# Antibody mutations at the surface of an enterocin A immunity protein

The target is a streptococcal enterocin A immunity protein, or possibly one domain of it. The site combines helical stretches (Arg19–Gln30, Gln36–His43 and Gln81–Gln88) with a loop, Gly31–Gln34.

Target sequence: MSALKWFSGGKNRKKEAVRILDLLIASHAQGYNQSQHFIKVLHQYQDELQSNGTSVPLIISRINVELASVLKEGKITVTPQESDYLKQLRAVSNIRYGY

Starting antibody Fv: VH: EVQLVQSGPELKKPGASVKVSCKASGYTITDFALNWVRQAPGQGLEWMGWIITVISKPTYADDFKGRFVFSLDTSVSTAYLQISSLKAEDTAVYYCERPGDLGNWGQGTLVTVSS VL: DIQVTQSPSSLSASVGDRVTITCITSTDPGSVINWYQQKPGKVPKLLISGNTILLPGVPSRFSGSGSGTDFTLTISSLQPEDVATYYCLQIYANGNTFGQGTKVEIK

Structure prediction before any mutation:
Amino acid sequence: MSALKWFSGGKNRKKEAVRILDLLIASHAQGYNQSQHFIKVLHQYQDELQSNGTSVPLIISRINVELASVLKEGKITVTPQESDYLKQLRAVSNIRYGY
Amino acid sequence: EVQLVQSGPELKKPGASVKVSCKASGYTITDFALNWVRQAPGQGLEWMGWIITVISKPTYADDFKGRFVFSLDTSVSTAYLQISSLKAEDTAVYYCERPGDLGNWGQGTLVTVSS
Amino acid sequence: DIQVTQSPSSLSASVGDRVTITCITSTDPGSVINWYQQKPGKVPKLLISGNTILLPGVPSRFSGSGSGTDFTLTISSLQPEDVATYYCLQIYANGNTFGQGTKVEIK
């Protein structure tokens, strides 16, 4: 995996989050133990990010908190690669808190 | 038992259209995505795209954007592949495939495009 | 364009041999690979999902490994029923791509 890169704007942060969500959806939908609830949630977040030009850092932070709960409550199994994608998504929210 | 049963072989002329069906049984069709894959005679597998059935979202490989359309009718548990403006190079076996824990493939549908 | 290079394109080995098939992807690290088996005249069959997960009913002699752009399917002890063409499928956000296949035969 590439080293975490410094991000300098909401537009770049949005693009990276949407890309990571695409990877999660694609990997999970093709994977061994699927959760349709997880796919729906990922897709809804993706739609929210793409339709919103402001508050992107807050949306990403909320998404990361909600995904943790979705995985735990749904007892959703993710692959090691999907776990790494989730880690990358958290890293996007941790770069440049909106002050 | 999980099954994907596809429609029968088609013989078509260039410029015609064809619609291949893929009927799912033994599970709810929205529980898994469906891939579409083709295999020209004597050739390897070619991924055409997929439909994420729970959200009704098709995605197409670059070479299959335009003439190829995936659709879903959940009321009859059936996915469809429509190919318009058929070309001779579209001659292939077309598969629907359910990824996931059982890895099920349809039996394939031979589409032959010949003048 | 996304490229997936499978090697070798064909191989011939004896029963009991260890067989290794490699799949190299042209995209950035983080690719996920599925492995498929297609016996002559049959529909393909998923063997390994998500790089390493064996599907139910797949013999334990099959294993998948790798990360980034370099992935491997291993048959630890080749059996007569393993004669087939093997395909990797790269899974990526913008689409998936099959390798060209590896034909495995018994000497």
């Amino acid at each position: 995996m590439s080293a975490l890169k410094w991000f300098s704007g909401g537009k770049n942060r949005k693009k990276e989050a949407v890309r990571i969500l695409d990877l999660l959806i694609a990997s999970h939908a093709q994977g061994y133990n699927q959760s349709q609830h997880f796919i729906k949630v990922l897709h809804q977040y993706q739609d929210e990010l793409q339709s919103n030009g402001t508050s992107v850092p807050l949306i990403i932070s909320r998404i990361n908190v909600e995904l943790a709960s979705v995985l735990k409550e749904g007892k959703i199994t993710v692959t090691p690669q999907e776990s790494d994608y989730l880690k990358q998504l958290r890293a996007v929210s941790n770069i440049r808190y909106g002050y | 038992e999980v099954q994907l049963v596809q429609s029968g072989p088609e013989l078509k002329k260039p410029g015609a259209s064809v619609k291949v069906s893929c009927k799912a049984s033994g599970y709810t069709i929205t529980d898994f995505a469906l891939n579409w894959v083709r295999q020209a005679p004597g050739q390897g597998l070619e991924w055409m795209g997929w439909i994420i059935t729970v959200i009704s979202k098709p995605t197409y490989a670059d070479d299959f954007k335009g003439r190829f359309v995936f659709s879903l009718d959940t009321s009859v548990s059936t996915a469809y592949l429509q190919i318009s403006s058929l070309k001779a190079e579209d001659t292939a076996v077309y598969y629907c495939e359910r990824p996931g824990d059982l890895g099920n493939w349809g039996q394939g549908t031979l589409v032959t495009v010949s003048s | 364009d996304i490229q997936v290079t499978q090697s070798p394109s064909s191989l011939s080995a004896s029963v009991g041999d260890r067989v290794t098939i490699t799949c190299i992807t042209s995209t950035d690290p983080g690719s996920v690979i599925n492995w498929y088996q297609q016996k002559p005249g049959k529909v393909p069959k998923l063997l390994i999902s998500g790089n390493t997960i064996l599907l139910p009913g797949v013999p334990s002699r099959f294993s998948g490994s790798g990360s980034g752009t370099d992935f491997t399917l291993t048959i630890s002890s080749l059996q007569p029923e393993d004669v087939a063409t093997y395909y990797c499928l790269q899974i990526y956000a913008n689409g998936n791509t099959f390798g060209q296949g590896t034909k495995v035969e018994i000497k």

The structures and binding effects described here are computational predictions, not measurements. H: and L: mark the antibody's heavy and light chains, each numbered sequentially, and residues without a prefix belong to the target. Each round mutates the incumbent, the best design so far, and is compared with it.

## The Tyr85 helix and the Tyr32 loop

Round 1, H:Asp101→Tyr/L:Val32→Ala/L:Leu54→Val, gives a predicted loss. In the incumbent, L:Val32 rests against Gln81 and Tyr85, H:Asp101 grazes Tyr32, and L:Leu54 makes no consistent contact. Alanine may leave a gap, but the variant cannot be placed reliably, so the cause is uncertain.

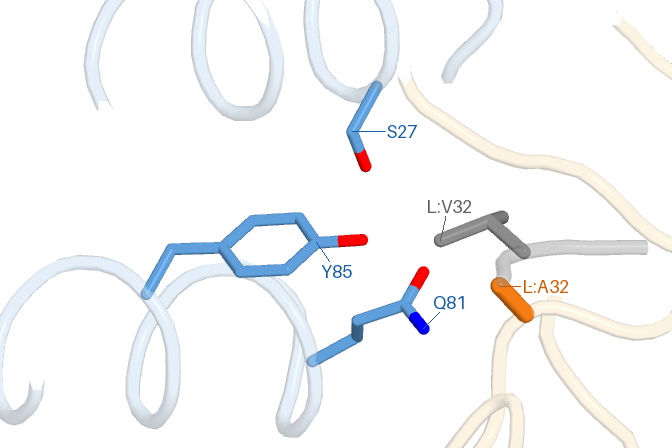
L:Val32→Ala near Gln81 and Tyr85, with the old side chain in gray, the new one in orange and target residues in blue. In every panel, a dashed line is a polar contact in that particular model; a bond that most other predictions lack is treated as absent in the text.

In round 2, L:Gly30→Gln is predicted to stabilize the complex and becomes the incumbent. Glycine at this CDR-L1 position offers only a backbone hydrogen bond to Tyr85. Glutamine keeps that bond, lies against Tyr85 and hydrogen-bonds to Gln88. Its length and polar tip probably suit this pairing of aromatic and amide neighbors.

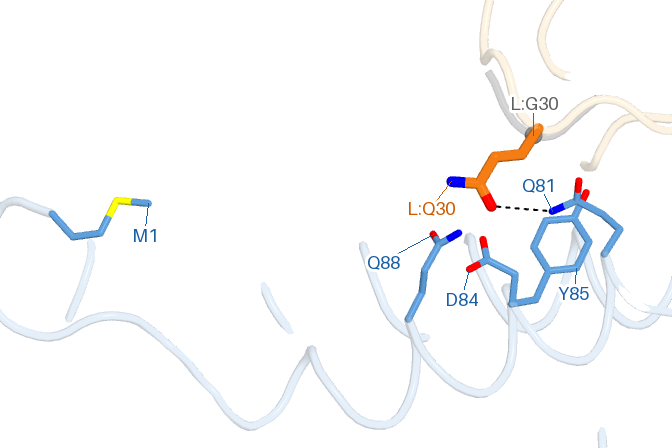
L:Gly30→Gln with Gln81, Asp84, Tyr85 and Gln88.

Round 3 introduces H:Phe32→Trp/L:Ser49→Lys/L:Asn96→Glu, with a large predicted loss. Beforehand, H:Phe32 contacts Gln34, the framework residue L:Ser49 hydrogen-bonds to the Tyr32 backbone, and L:Asn96 brushes Gln30. Added bulk or charge may be hard to accommodate, although no dependable model of the variant emerges.

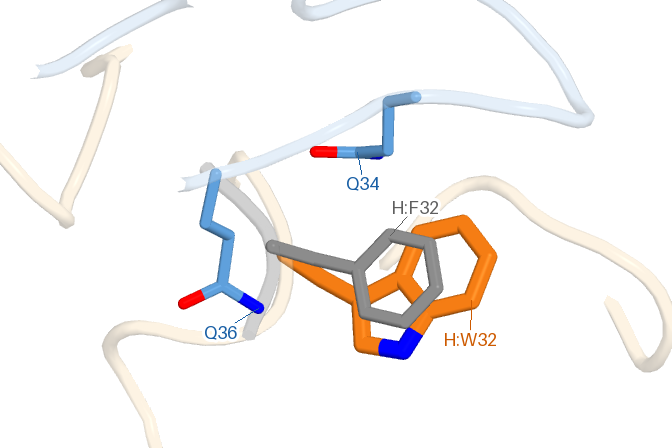
H:Phe32→Trp beside Gln34 and Gln36.

H:Asp101→Gly/L:Gln30→Leu/L:Ile53→Thr, in round 4, is predicted to destabilize the complex. L:Leu30 contacts Asp84 and Tyr85 but cannot hydrogen-bond to Gln88. Tyr32 loses its packing with H:Asp101 and L:Ile53, along with its backbone bonds to H:Asp101 and L:Ser49. Either site could account for the result.

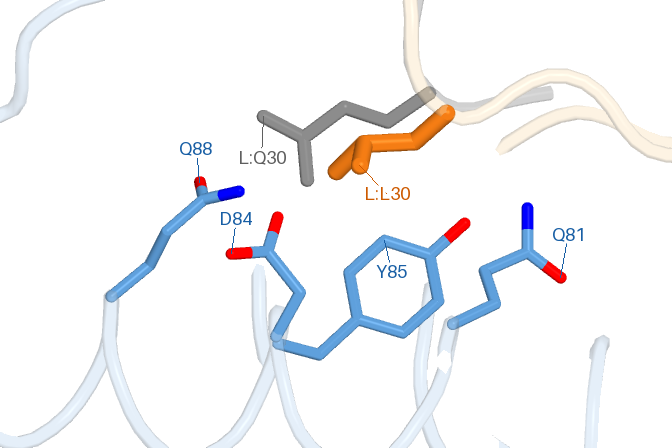
L:Gln30→Leu with Asp84, Tyr85 and Gln88.

## The Gln36–His43 helix and its surroundings

Round 5 combines H:Val54→Leu/L:Pro29→Ser/L:Asn96→Gly for a predicted gain, and all three carry forward. In CDR-H2, the longer leucine keeps valine's contact with Lys40 and adds packing and a backbone hydrogen bond at Gln36. Nearby, H:Ala33 engages Ala29 and Gln34, and H:Ile52 meets Ile39. L:Ser29 only skims Arg19 and Leu23, while L:Gly96 gives up a marginal contact with Gln30. A closer heavy-chain fit is plausible, though no mutation is isolated.

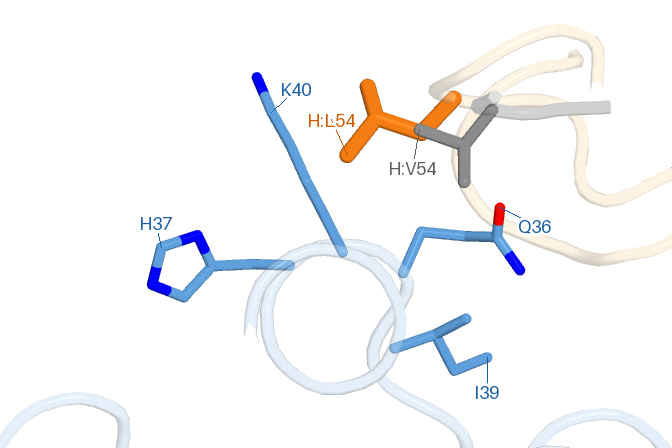
H:Val54→Leu with Gln36, Ile39 and Lys40.

For round 6, H:Ala33→Lys/L:Leu55→Ser/L:Ile91→Arg, the predicted loss is large. The original side chains make nonpolar contacts: H:Ala33 with Ala29, L:Leu55 with Tyr32, and L:Ile91 with Ala26 and Gln30. Long, charged replacements may crowd the helix, and serine offers the tyrosine little surface, but the variant's position is unresolved.

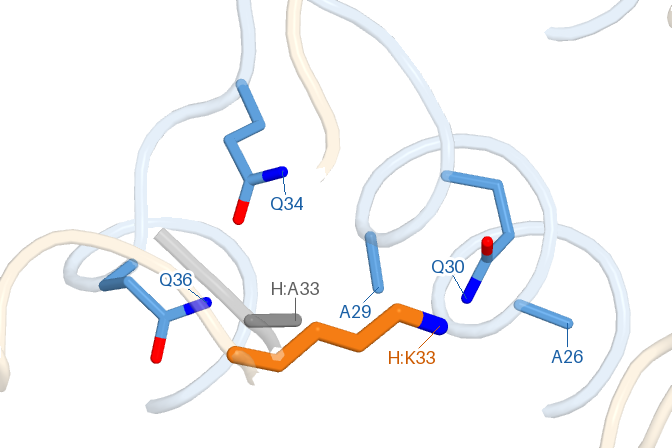
H:Ala33→Lys, laid onto the earlier design's pose, near Ala29, Gln30 and Gln34.

Round 7 tests H:Ile55→Leu alone, which is predicted to destabilize the complex. Both isomers contact Lys40 and His43, but the hydrogen bond from H:Lys57 to His43 disappears, and added contacts at Tyr32 evidently do not compensate. Isoleucine's particular shape may fit this spot better.

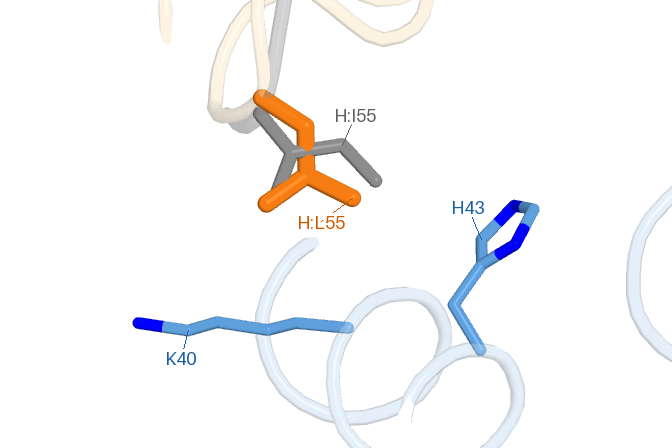
H:Ile55→Leu against Lys40 and His43.

In round 8, H:Phe32→Tyr/H:Ala33→Asn/L:Gln30→Gly brings a predicted loss. The CDR-H1 replacements preserve contacts with Ala29 and Gln34, and asparagine adds a hydrogen bond to Gln36. Glycine, however, forfeits the bond to Gln88. Given round 2, that reversion is the likeliest cause.

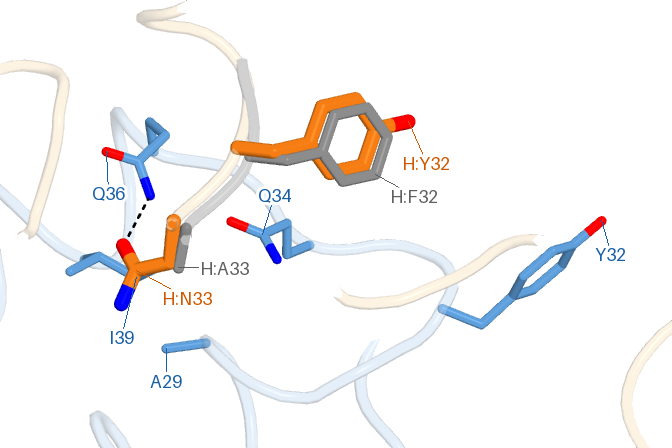
H:Phe32→Tyr/H:Ala33→Asn with Ala29, Gln34 and Gln36.

## The central loop and flanking helices

Round 9, H:Asp31→Ala/H:Ile55→Tyr/H:Pro99→Thr, is predicted to destabilize the complex. In CDR-H3, threonine retains proline's contact with Gln30 and adds a hydrogen bond to the Ala29 backbone. H:Tyr55 keeps His43 but loses Lys40, and H:Ala31 is as peripheral as the aspartate. H:Thr53 no longer bonds to Gln36 and H:Ala33 leaves Ala29, suggesting a poorer heavy-chain fit.

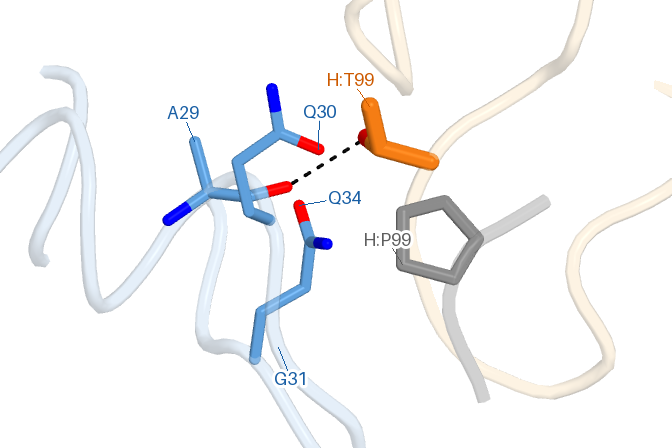
H:Pro99→Thr with Ala29, Gln30 and Gln34.

With H:Asp31→Pro/L:Ser29→Asp/L:Ile53→Met, round 10 produces a large predicted loss. Proline comes closer to Gln36, and methionine adds Pro80 to isoleucine's contacts with Tyr32 and Thr79. However, L:Asp29 has no lasting contact, H:Ala33 loses Ala29 and Gln34, and H:Ile52 loses Ile39. Proline's restricted backbone may distort CDR-H1, though its effect is not separated from the others.

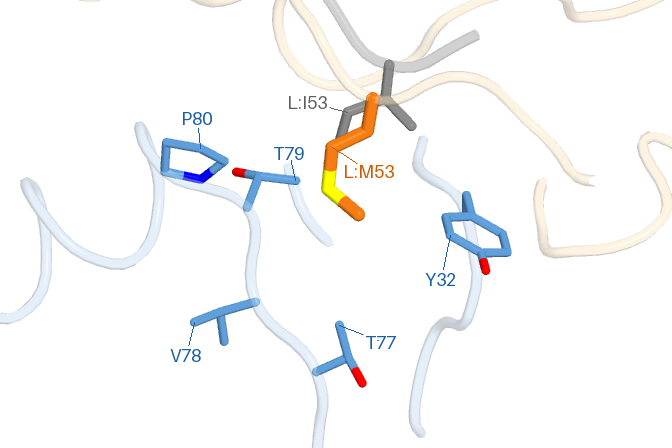
L:Ile53→Met with Tyr32, Thr79 and Pro80.

H:Gly100→Ser, in round 11, leaves predicted stability about unchanged, and the incumbent stays. Both residues only graze Tyr32, although neighboring H:Asp101 gains contact with it. There appears to be room for a small side chain, with little benefit.

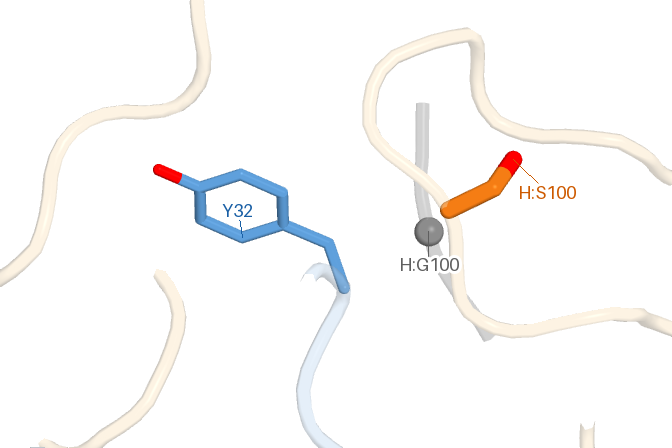
H:Gly100→Ser near Tyr32.

Round 12 substitutes H:Ile52→Met, at a predicted loss. Contact with Ile39 persists, but H:Trp50 comes away from Ala26. The flexible, unbranched methionine may support the neighboring packing less well than isoleucine.

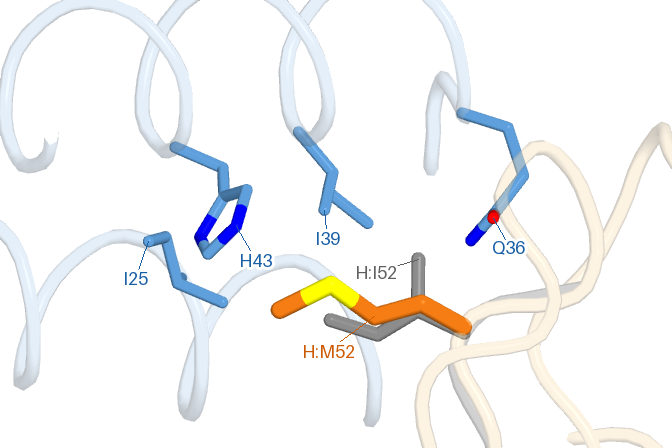
H:Ile52→Met with Ile25, Ile39 and His43.

In round 13, H:Ile55→Val/H:Pro99→Ile/L:Ile53→Asp is predicted to destabilize the complex greatly. H:Ile99 keeps the Gln30 contact and adds a backbone bond to Gln34. The shorter H:Val55 loses Lys40 and His43, while L:Asp53 leaves Tyr32 and scarcely reaches Thr79. Losing nonpolar packing in both chains is a plausible cause.

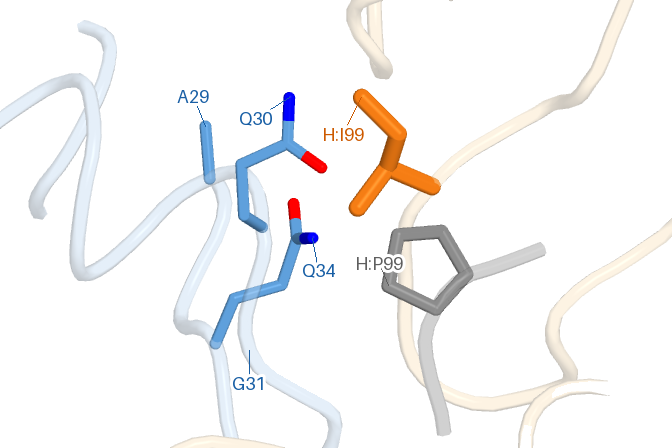
H:Pro99→Ile with Ala29, Gln30 and Gln34.

A large predicted loss follows H:Leu54→Tyr/H:Gly100→Asp/L:Ser29→Tyr in round 14. H:Tyr54 retains Lys40 but loses leucine's packing and backbone bond at Gln36, which H:Thr53 also releases. H:Asp100 and L:Tyr29 remain marginal, near Tyr32 and Leu23 respectively. The ring at H:54 may be too bulky, but the other mutations could contribute.

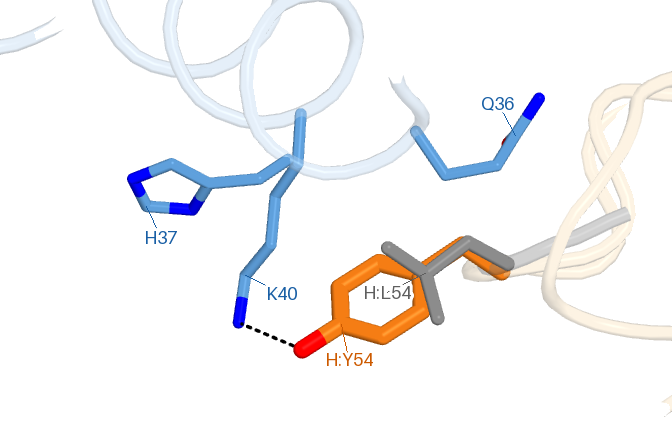
H:Leu54→Tyr with Gln36, His37 and Lys40.

Round 15 makes one mutation, H:Asn35→Arg, and the predicted loss is large. Either residue hydrogen-bonds to Gln30, but with arginine the bonds between H:Thr53 and Gln36 vanish. A long, charged side chain probably fits poorly where a compact amide already reaches its partner.

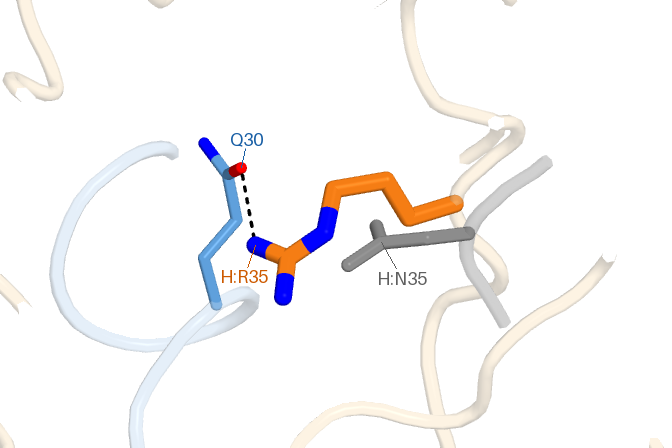
H:Asn35→Arg beside Gln30.

## Around Asp22, Gln30 and Gln36

Round 16 rewrites part of CDR-L3 with L:Asn94→Lys/L:Gly95→Thr/L:Gly96→Leu, a predicted gain that becomes the incumbent. L:Lys94 lies against Asp22, replacing asparagine's hydrogen bond. The opposite charges may help, although no salt bridge is modelled. L:Leu96 reaches Gln30, which glycine does not, while L:95 stays out of contact. L:Gln30 and L:Tyr92 also close onto Leu23, though contacts with Ala29, His43 and Thr79 are lost elsewhere. The gain belongs to the set as a whole.

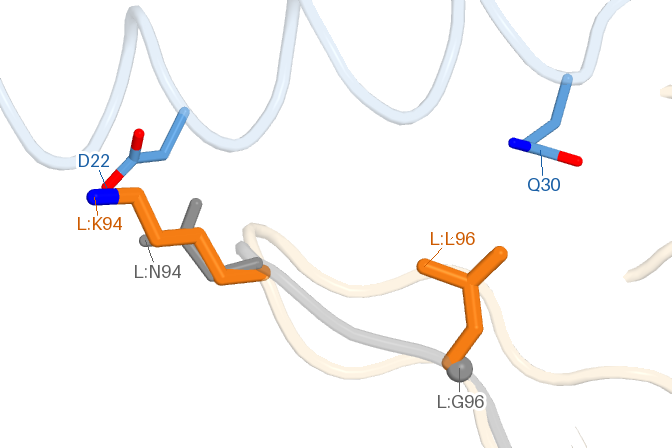
L:Asn94→Lys/L:Gly96→Leu with Asp22 and Gln30.

In round 17, H:Thr53→Asp is predicted to be roughly neutral and is not kept. Threonine's hydrogen bonds to Gln36 give way to a faint contact with His43, and H:Leu54 also leaves Gln36. New contacts, including H:Trp50 with Gln30 and H:Ile52 with His43, may compensate. Losing the Gln36 bonds therefore need not explain the earlier predicted losses.

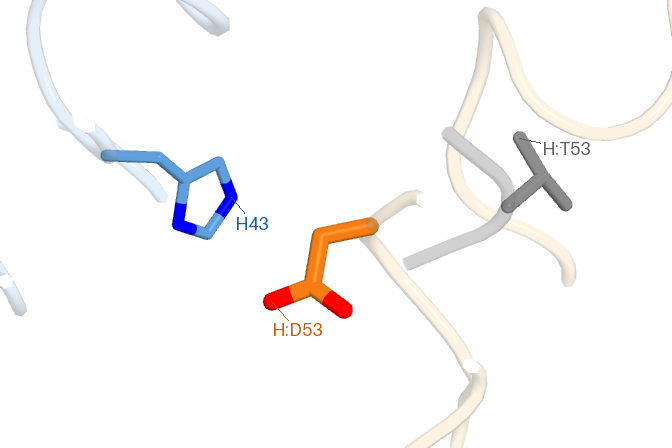
H:Thr53→Asp near His43, with the old binder laid onto the new pose.

Round 18, L:Leu96→Ser, yields no appreciable predicted gain or loss, so leucine stays. Serine hardly reaches Gln30, but H:Trp50 picks up contact with it. Leucine's packing thus seems replaceable and is unlikely to explain round 16 alone.

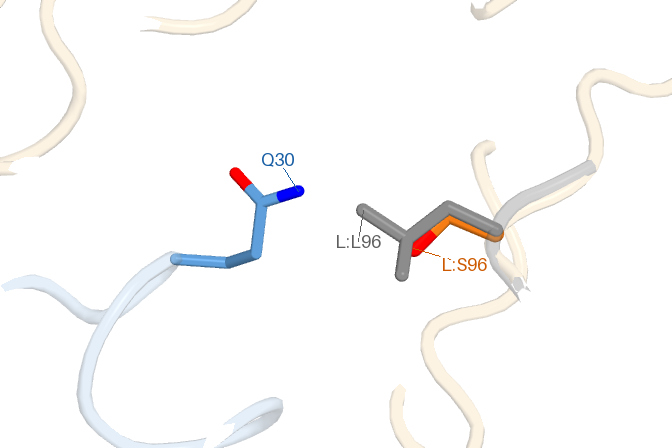
L:Leu96→Ser beside Gln30.

## The complete interface

The best design is that of round 16, with a confidently modelled interface and a large predicted gain over the start. It carries H:Val54→Leu/L:Pro29→Ser/L:Gly30→Gln/L:Asn94→Lys/L:Gly95→Thr/L:Asn96→Leu.

Final Fv: VH: EVQLVQSGPELKKPGASVKVSCKASGYTITDFALNWVRQAPGQGLEWMGWIITLISKPTYADDFKGRFVFSLDTSVSTAYLQISSLKAEDTAVYYCERPGDLGNWGQGTLVTVSS VL: DIQVTQSPSSLSASVGDRVTITCITSTDSQSVINWYQQKPGKVPKLLISGNTILLPGVPSRFSGSGSGTDFTLTISSLQPEDVATYYCLQIYAKTLTFGQGTKVEIK

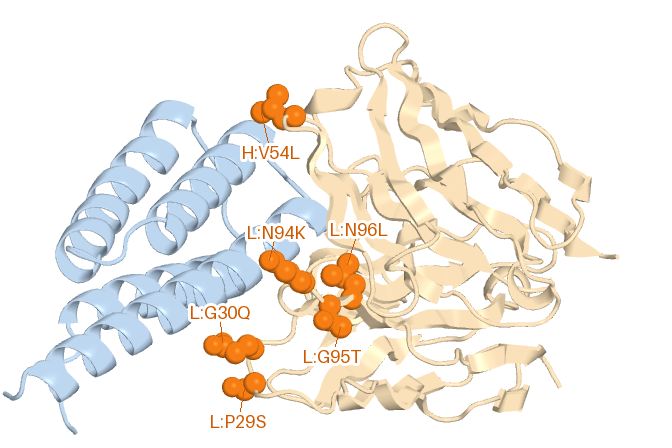
The final complex, with the target in pale blue, the antibody in pale orange and side chains that differ from the start as orange spheres.

## What the predictions favor

The clearest preferences come from single mutations. The predictions favor glutamine at L:30, reaching across Tyr85 to Gln88, and compact asparagine at H:35, facing Gln30. Along Ile39, Lys40 and His43, they favor isoleucine over methionine at H:52 and over leucine at H:55.

Combined mutations give less certain support to leucine at H:54, a small residue at H:33, and the CDR-L3 segment that puts L:Lys94 beside Asp22. They also favor keeping nonpolar side chains at L:53 and L:55 against Tyr32, L:91 against Ala26 and Gln30, and L:32 against Gln81. Serine at H:100 or L:96 and aspartate at H:53 appear tolerated.

The predictions argue against arginine at H:35 and, more tentatively, against long charged residues at H:33 or L:91, aromatic rings at H:54 or H:55, and trimming the packing around Tyr32. A new local contact is not sufficient, since several variants gain one and still show a predicted loss.